# Substitutions in a minibinder against a Bacillota ATP-binding protein

The target was an ATP-binding protein from Bacillota.

Target sequence: MFYDEITQLIATHREDDWWDFKQEHHNDKAELVHDILCMANNRARRDSYIIFGVEDNTFSILGVENDERRRNQQNIVDILRNISFAGGVRPRIEVQTIIIDSHEIDVLIIKDSFETPFYLEREYRDKLVKNEKSELYGKIVRPYHIYTRVVGKNTAVH

Starting binder: MTEEEQNKRVAAAYEKLRYLKRKAGPKRRARLQGLTLALMVRAAGEEPTPQEKRFIPPSLQDLSLEELIAVANGVKENDDDDN

Backbone model:
Amino acid sequence: MFYDEITQLIATHREDDWWDFKQEHHNDKAELVHDILCMANNRARRDSYIIFGVEDNTFSILGVENDERRRNQQNIVDILRNISFAGGVRPRIEVQTIIIDSHEIDVLIIKDSFETPFYLEREYRDKLVKNEKSELYGKIVRPYHIYTRVVGKNTAVH
Amino acid sequence: MTEEEQNKRVAAAYEKLRYLKRKAGPKRRARLQGLTLALMVRAAGEEPTPQEKRFIPPSLQDLSLEELIAVANGVKENDDDDN
């Protein structure tokens, strides 16, 4: 079922517009928000996955059990609640943890929605990343930009 | 029309369509989502993929961004055809 779906996606050794692999959870909350928006605005018309604990070049299953940046579902929901989304509508997410090869794998599920596109009214930065030079130190999620994902790549459009 | 003006019109269309989708029954909601998708594809400067075409009404698939904005502006707020 869900376990089988995730293991089959890993076995493809590729990514697509509705799933992505990351070895570890995001450090910068703005990078997390950006990736969530890309998935929430993709054009696949189904639930999408960000799968943590899988290395994205080799597809090695490394797990997140020792990941210092690990966020649970409530942590991610709380981040999204504090963001100024246009229309007051934010992406719906869930987190499920599965065990593959004795490793914990977190799957961030971004739910399909009729309320697309999702975008911000105000710029978002992770306040704990203090540098004003975003190209070197921190991500900025820009307002009124439609961040999306096409053919396994994140992108932004108006 | 300037790019800034066009972006404002597209954003307004997205918000109108979101409001209407919340009130719509399943059939109208699906049609409005197809229009939303068409807008997103054209705003990105792209062509719809074969899979996307399954969700976009045929009459909208070849419209320009400006034509799609005009279609969105003409959508009636109270449509009882589709619950």

Every structure and binding outcome here was predicted by computer rather than measured.

## E52->W/F55->W

We began in the binder's third helix, where E52 formed a salt bridge with target R43 and F55 lay against target R45. Incorporating E52->W/F55->W left predicted affinity about the same. W52 found no lasting partner, while W55 stayed against R45 and hydrogen-bonded to the R43 backbone, perhaps offsetting the lost bridge. The starting binder remained the template, our best design so far.

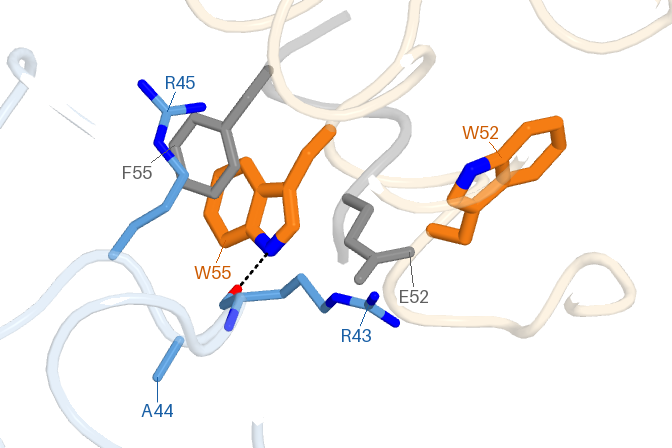
E52->W/F55->W beside target R43, A44 and R45, with old side chains gray, new ones orange and target residues blue. Throughout, dashed lines are the polar contacts of just the one model drawn; the text counts only contacts that most of the models share.

## Y14->F/Q33->R

Y14, in the first helix, rested on target P117 and I146. Q33, in the second, touched target F114 and hydrogen-bonded to T116. Y14->F/Q33->R was predicted to be highly beneficial, and became the template.

F14 kept the same hydrophobic partners. R33 formed a salt bridge with target D112, hydrogen-bonded to the S113 backbone, and lay against F114 and R45, despite the latter's like charge. Arginine's reach and charge offered a plausible explanation, although neither substitution was tried alone.

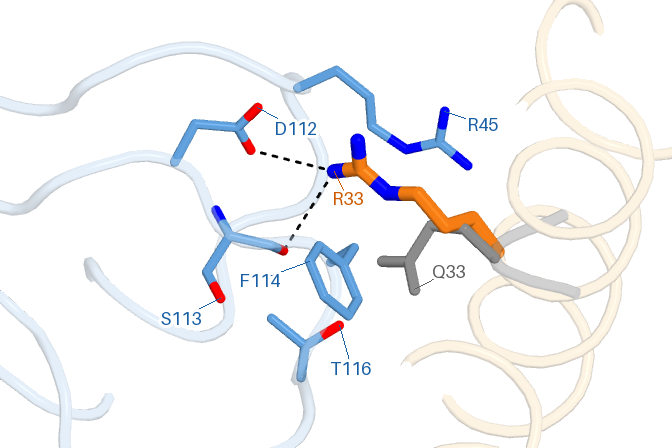
Q33->R among target R45, D112, S113, F114 and T116.

## A43->V/E52->Y

The binder's A43 only grazed target V157 and H158, while E52 paired with target R43. This variant's predicted affinity was maintained. V43 reached target I146, and Y52 leaned on R43 and hydrogen-bonded to T148, possibly compensating for the missing charge. We kept the template.

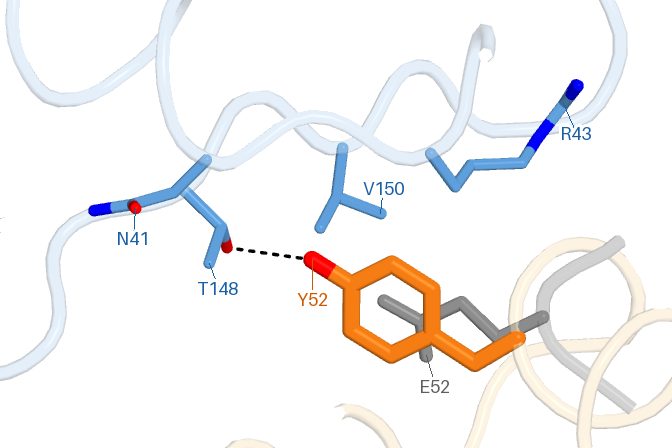
E52->Y near target R43 and T148, with the old binder overlaid on the new pose.

## F14->L/R18->Y

F14 covered target P117 and I146. One turn along, R18 lay against target V89 and E115 and hydrogen-bonded to the backbone of E115 and P117. The predicted outcome was a large loss of binding. No reliable pose emerged, so we could only infer that the ring, arginine's hydrogen bonds, or both had mattered.

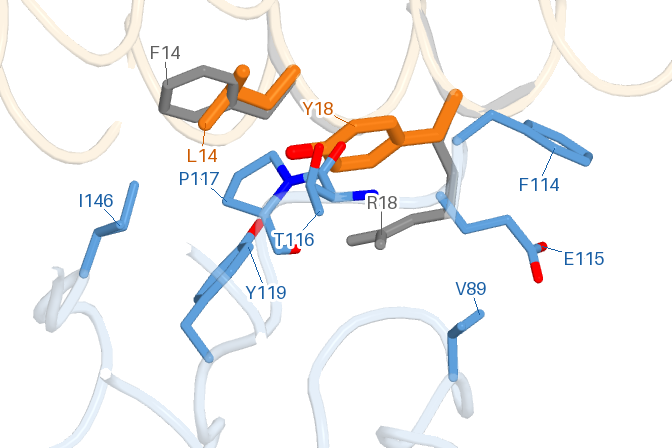
F14->L/R18->Y overlaid on the earlier pose, near target V89, E115, P117 and I146.

## R22->N/F55->A

R22 formed a salt bridge with target E115, and F55 touched target R45. R22->N/F55->A rendered the binder neither more nor less potent in the model, and was not kept. N22 hydrogen-bonded to E115 and touched F114, while A55 scarcely reached R45. Neither the bridge nor the ring seemed essential, though new first-helix contacts with target Y119 and H158 may have compensated.

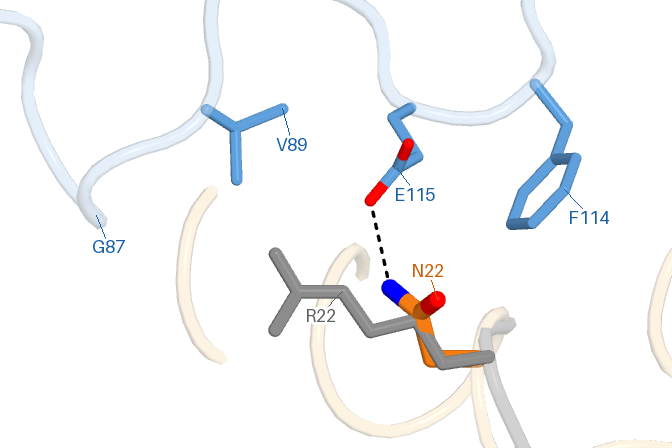
R22->N beside target F114 and E115.

## E3->W/R18->W

E3 merely brushed target H158, whereas R18 gripped the backbone of target E115 and P117. These substitutions made for a much worse predicted binder. W3 had no stable partner. W18 touched target A86, E115, P117 and Y119 and still made backbone hydrogen bonds, but the binder's E15 lost its bond to Y119. Losing arginine's charge near E115 may have hurt, but the contacts did not explain so large a drop.

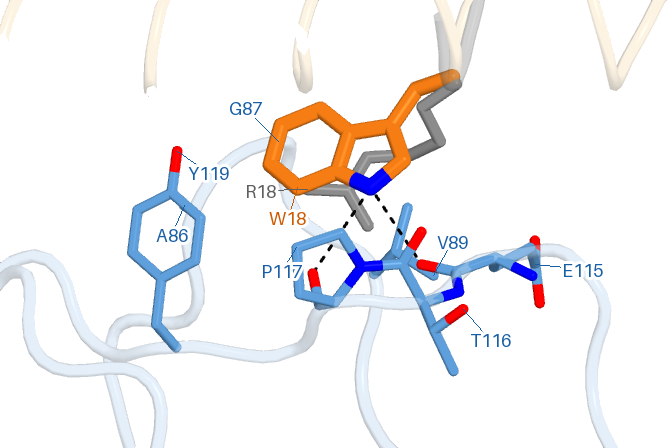
R18->W among target A86, E115, T116, P117 and Y119.

## K21->E/R33->L

K21 lay on target F114 and hydrogen-bonded to the backbone of F114 and T116. R33 engaged target R45, D112, S113 and F114. Incorporating K21->E/R33->L sharply reduced predicted affinity and left no trustworthy pose. Removing positive charges and adding a negative one probably suited this acidic target loop poorly.

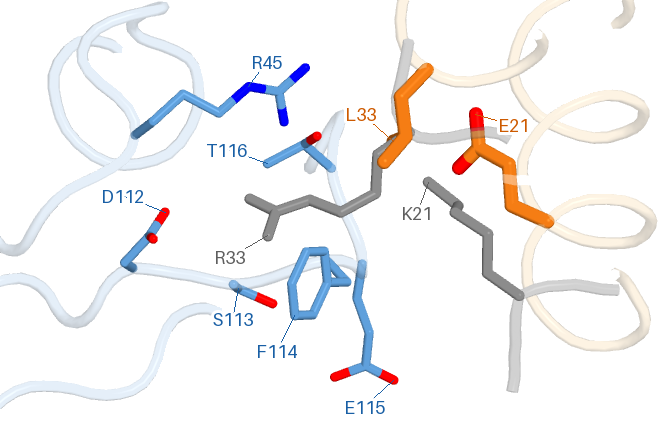
K21->E/R33->L beside target R45 and the D112 to T116 loop.

## K21->I/L37->E

Here K21, with its bonds to the target backbone, changed alongside L37, which rested on target R43. The pair was predicted to be detrimental. I21 still touched target F114, but its side chain could not donate hydrogen bonds. E37 stayed against R43 and gained a salt bridge with R45, apparently too little to make up for losing the lysine and leucine.

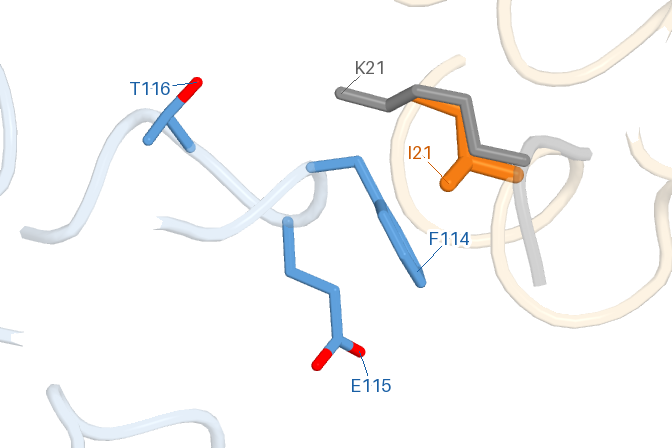
K21->I beside target F114, E115 and T116.

## E15->F/R33->P

E15 hydrogen-bonded to target Y119, and R33 bridged to target D112. This variant's predicted affinity decreased steeply, and the model found no convincing pose. Neither new side chain could supply those polar interactions, and proline may also have distorted the second helix.

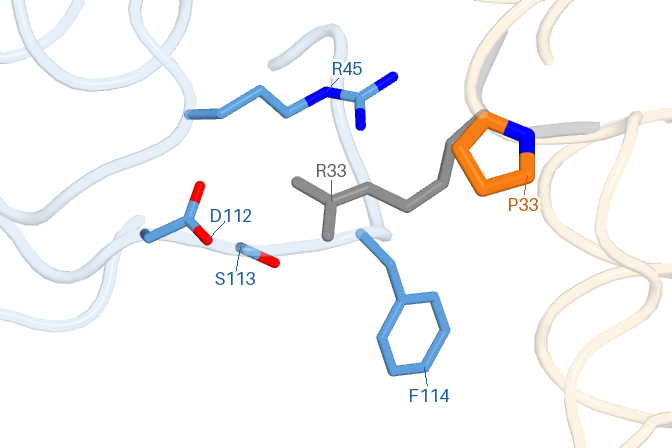
R33->P overlaid on the earlier pose, near target R45, D112, S113 and F114.

## R33->H/M40->D

R33 held target D112 and S113, while M40, on the same helix, nestled against target N41 and P117. The predicted outcome was a severe loss of binding. H33 touched target R45 and F114 but no longer bonded to D112 or S113. D40 traded methionine's packing for a salt bridge with R43, and the binder's K21 stopped packing against F114. A shorter residue at 33 and a charge at 40 could both have contributed.

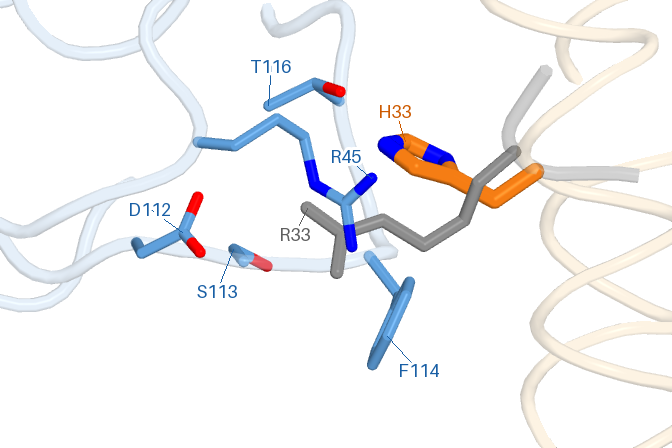
R33->H among target R45, D112, S113 and F114.

## F14->L/R18->E

We returned to F14, on target P117 and I146, and R18, beside target E115. F14->L/R18->E rendered the binder far less potent in the prediction, with no dependable pose. Glutamate could not donate arginine's hydrogen bonds and might have repelled E115, though the smaller leucine may have shared responsibility.

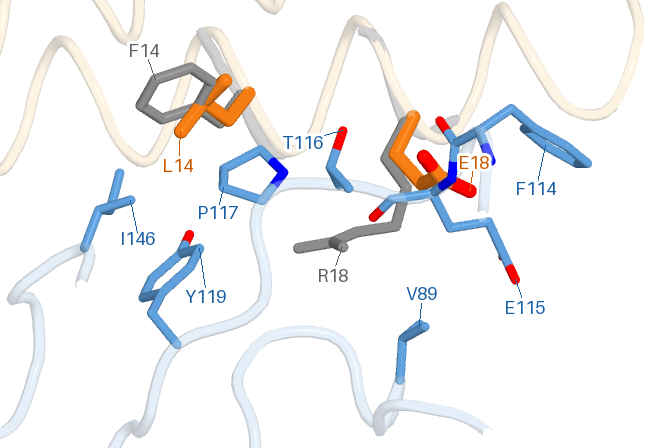
F14->L/R18->E overlaid on the earlier pose, near target V89, E115, P117 and I146.

## V41->I/E52->D

The binder's V41 and E52 both lay against target R43, with E52 also forming a salt bridge. V41->I/E52->D made for a better predicted binder and became the template. I41 stayed against R43, and the shorter D52 kept the bridge. A snugger fit around that arginine was possible, but the contacts revealed no clear cause and credited neither substitution alone.

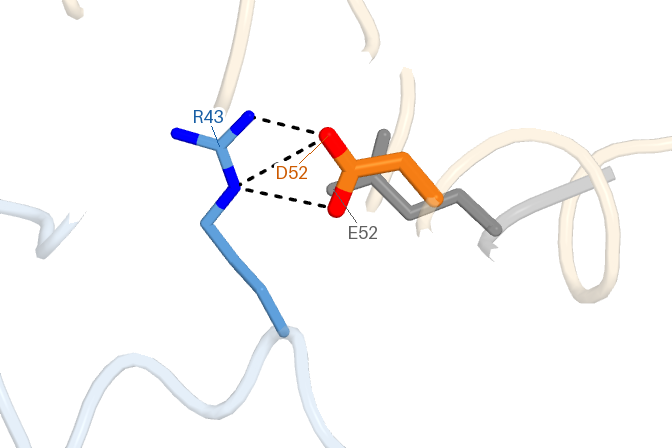
E52->D beside target R43.

## F14->Y/G34->S

In this template, F14 touched target P117, Y119 and I146, while G34 hardly met target R45. Incorporating F14->Y/G34->S reduced predicted affinity. Y14 kept its neighbors and hydrogen-bonded to the target's H158 backbone, and S34 bonded to R45. However, the binder's N7 and A11 lost contact with target Y144, and A11 also left Y119. The added hydroxyls may have shifted the first helix, a reading consistent with the earlier gain when position 14 became phenylalanine.

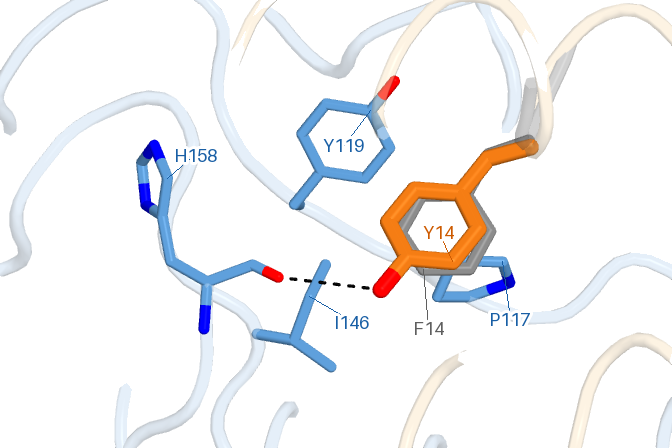
F14->Y among target P117, Y119, I146 and H158.

## A30->E/A72->V

Neither A30, in the second helix, nor A72, in the fourth, had a lasting target partner. A30->E/A72->V was predicted to be neutral, and the template stood. V72 remained out of contact. E30 formed a salt bridge with target R45, perhaps too exposed to water to add much.

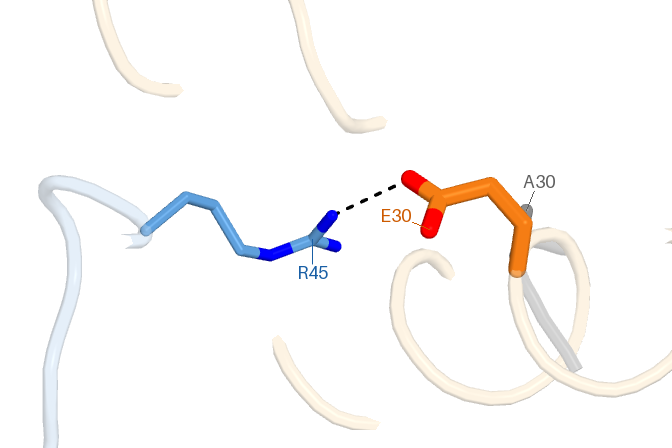
A30->E beside target R45.

## E46->A/F55->L

E46, in a binder loop, paired with target R43 and hydrogen-bonded to T148, while F55 lay against target R45. This variant's predicted affinity held steady, so it was not adopted. A46 lost those contacts, but L55 still touched R45. The binder's D52 now also packed against R43, and may have made E46 dispensable.

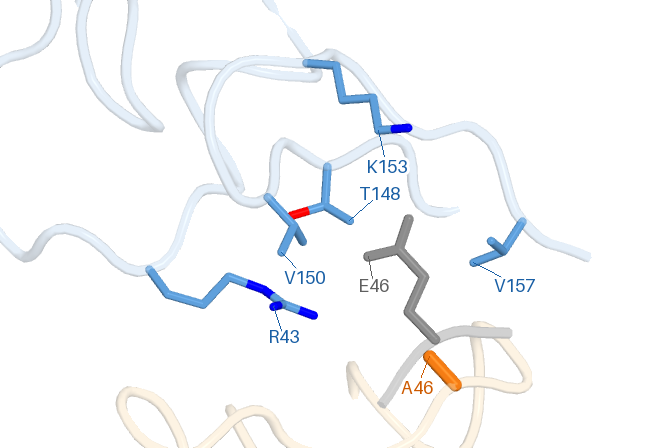
E46->A near target R43 and T148.

## What the target wants from a binder

The best design carried Y14->F/Q33->R/V41->I/E52->D and was predicted to bind far better than the starting binder.

Final binder: MTEEEQNKRVAAAFEKLRYLKRKAGPKRRARLRGLTLALMIRAAGEEPTPQDKRFIPPSLQDLSLEELIAVANGVKENDDDDN

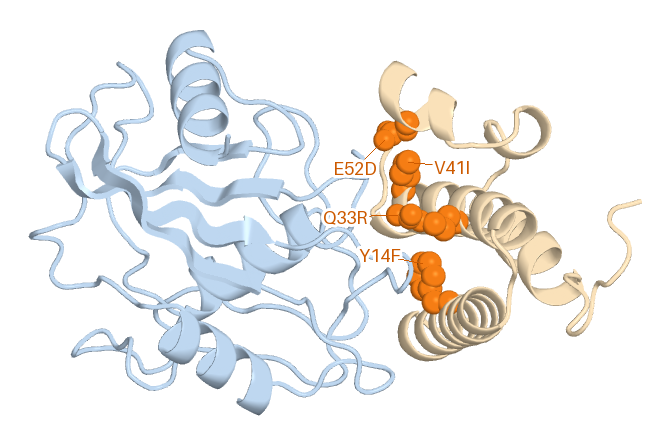
The final complex, with target pale blue, binder pale orange and side chains differing from the start as orange spheres.

The predictions favored long, positively charged side chains along the target's D112 to P117 stretch: binder R18 and K21 bonding to its backbone, and R33 reaching D112. Every design that replaced one of them fared worse, though always with a second substitution alongside.

They also favored hydrophobic packing, with binder F14 on target P117, Y119 and I146, and binder M40 on target N41, T116 and P117. Around target R43, the preferred combination was binder L37, I41 and an acidic D52. Binder positions 22, 46 and 55 appeared more forgiving.

The changes to avoid, by these predictions, were stripping those basic residues, placing acids at binder positions 18, 21, 37 or 40, and replacing F14 with leucine or tyrosine. Extra hydrogen bonds or salt bridges to target R45 did not, in the designs tried after R33 arrived, bring any predicted gain.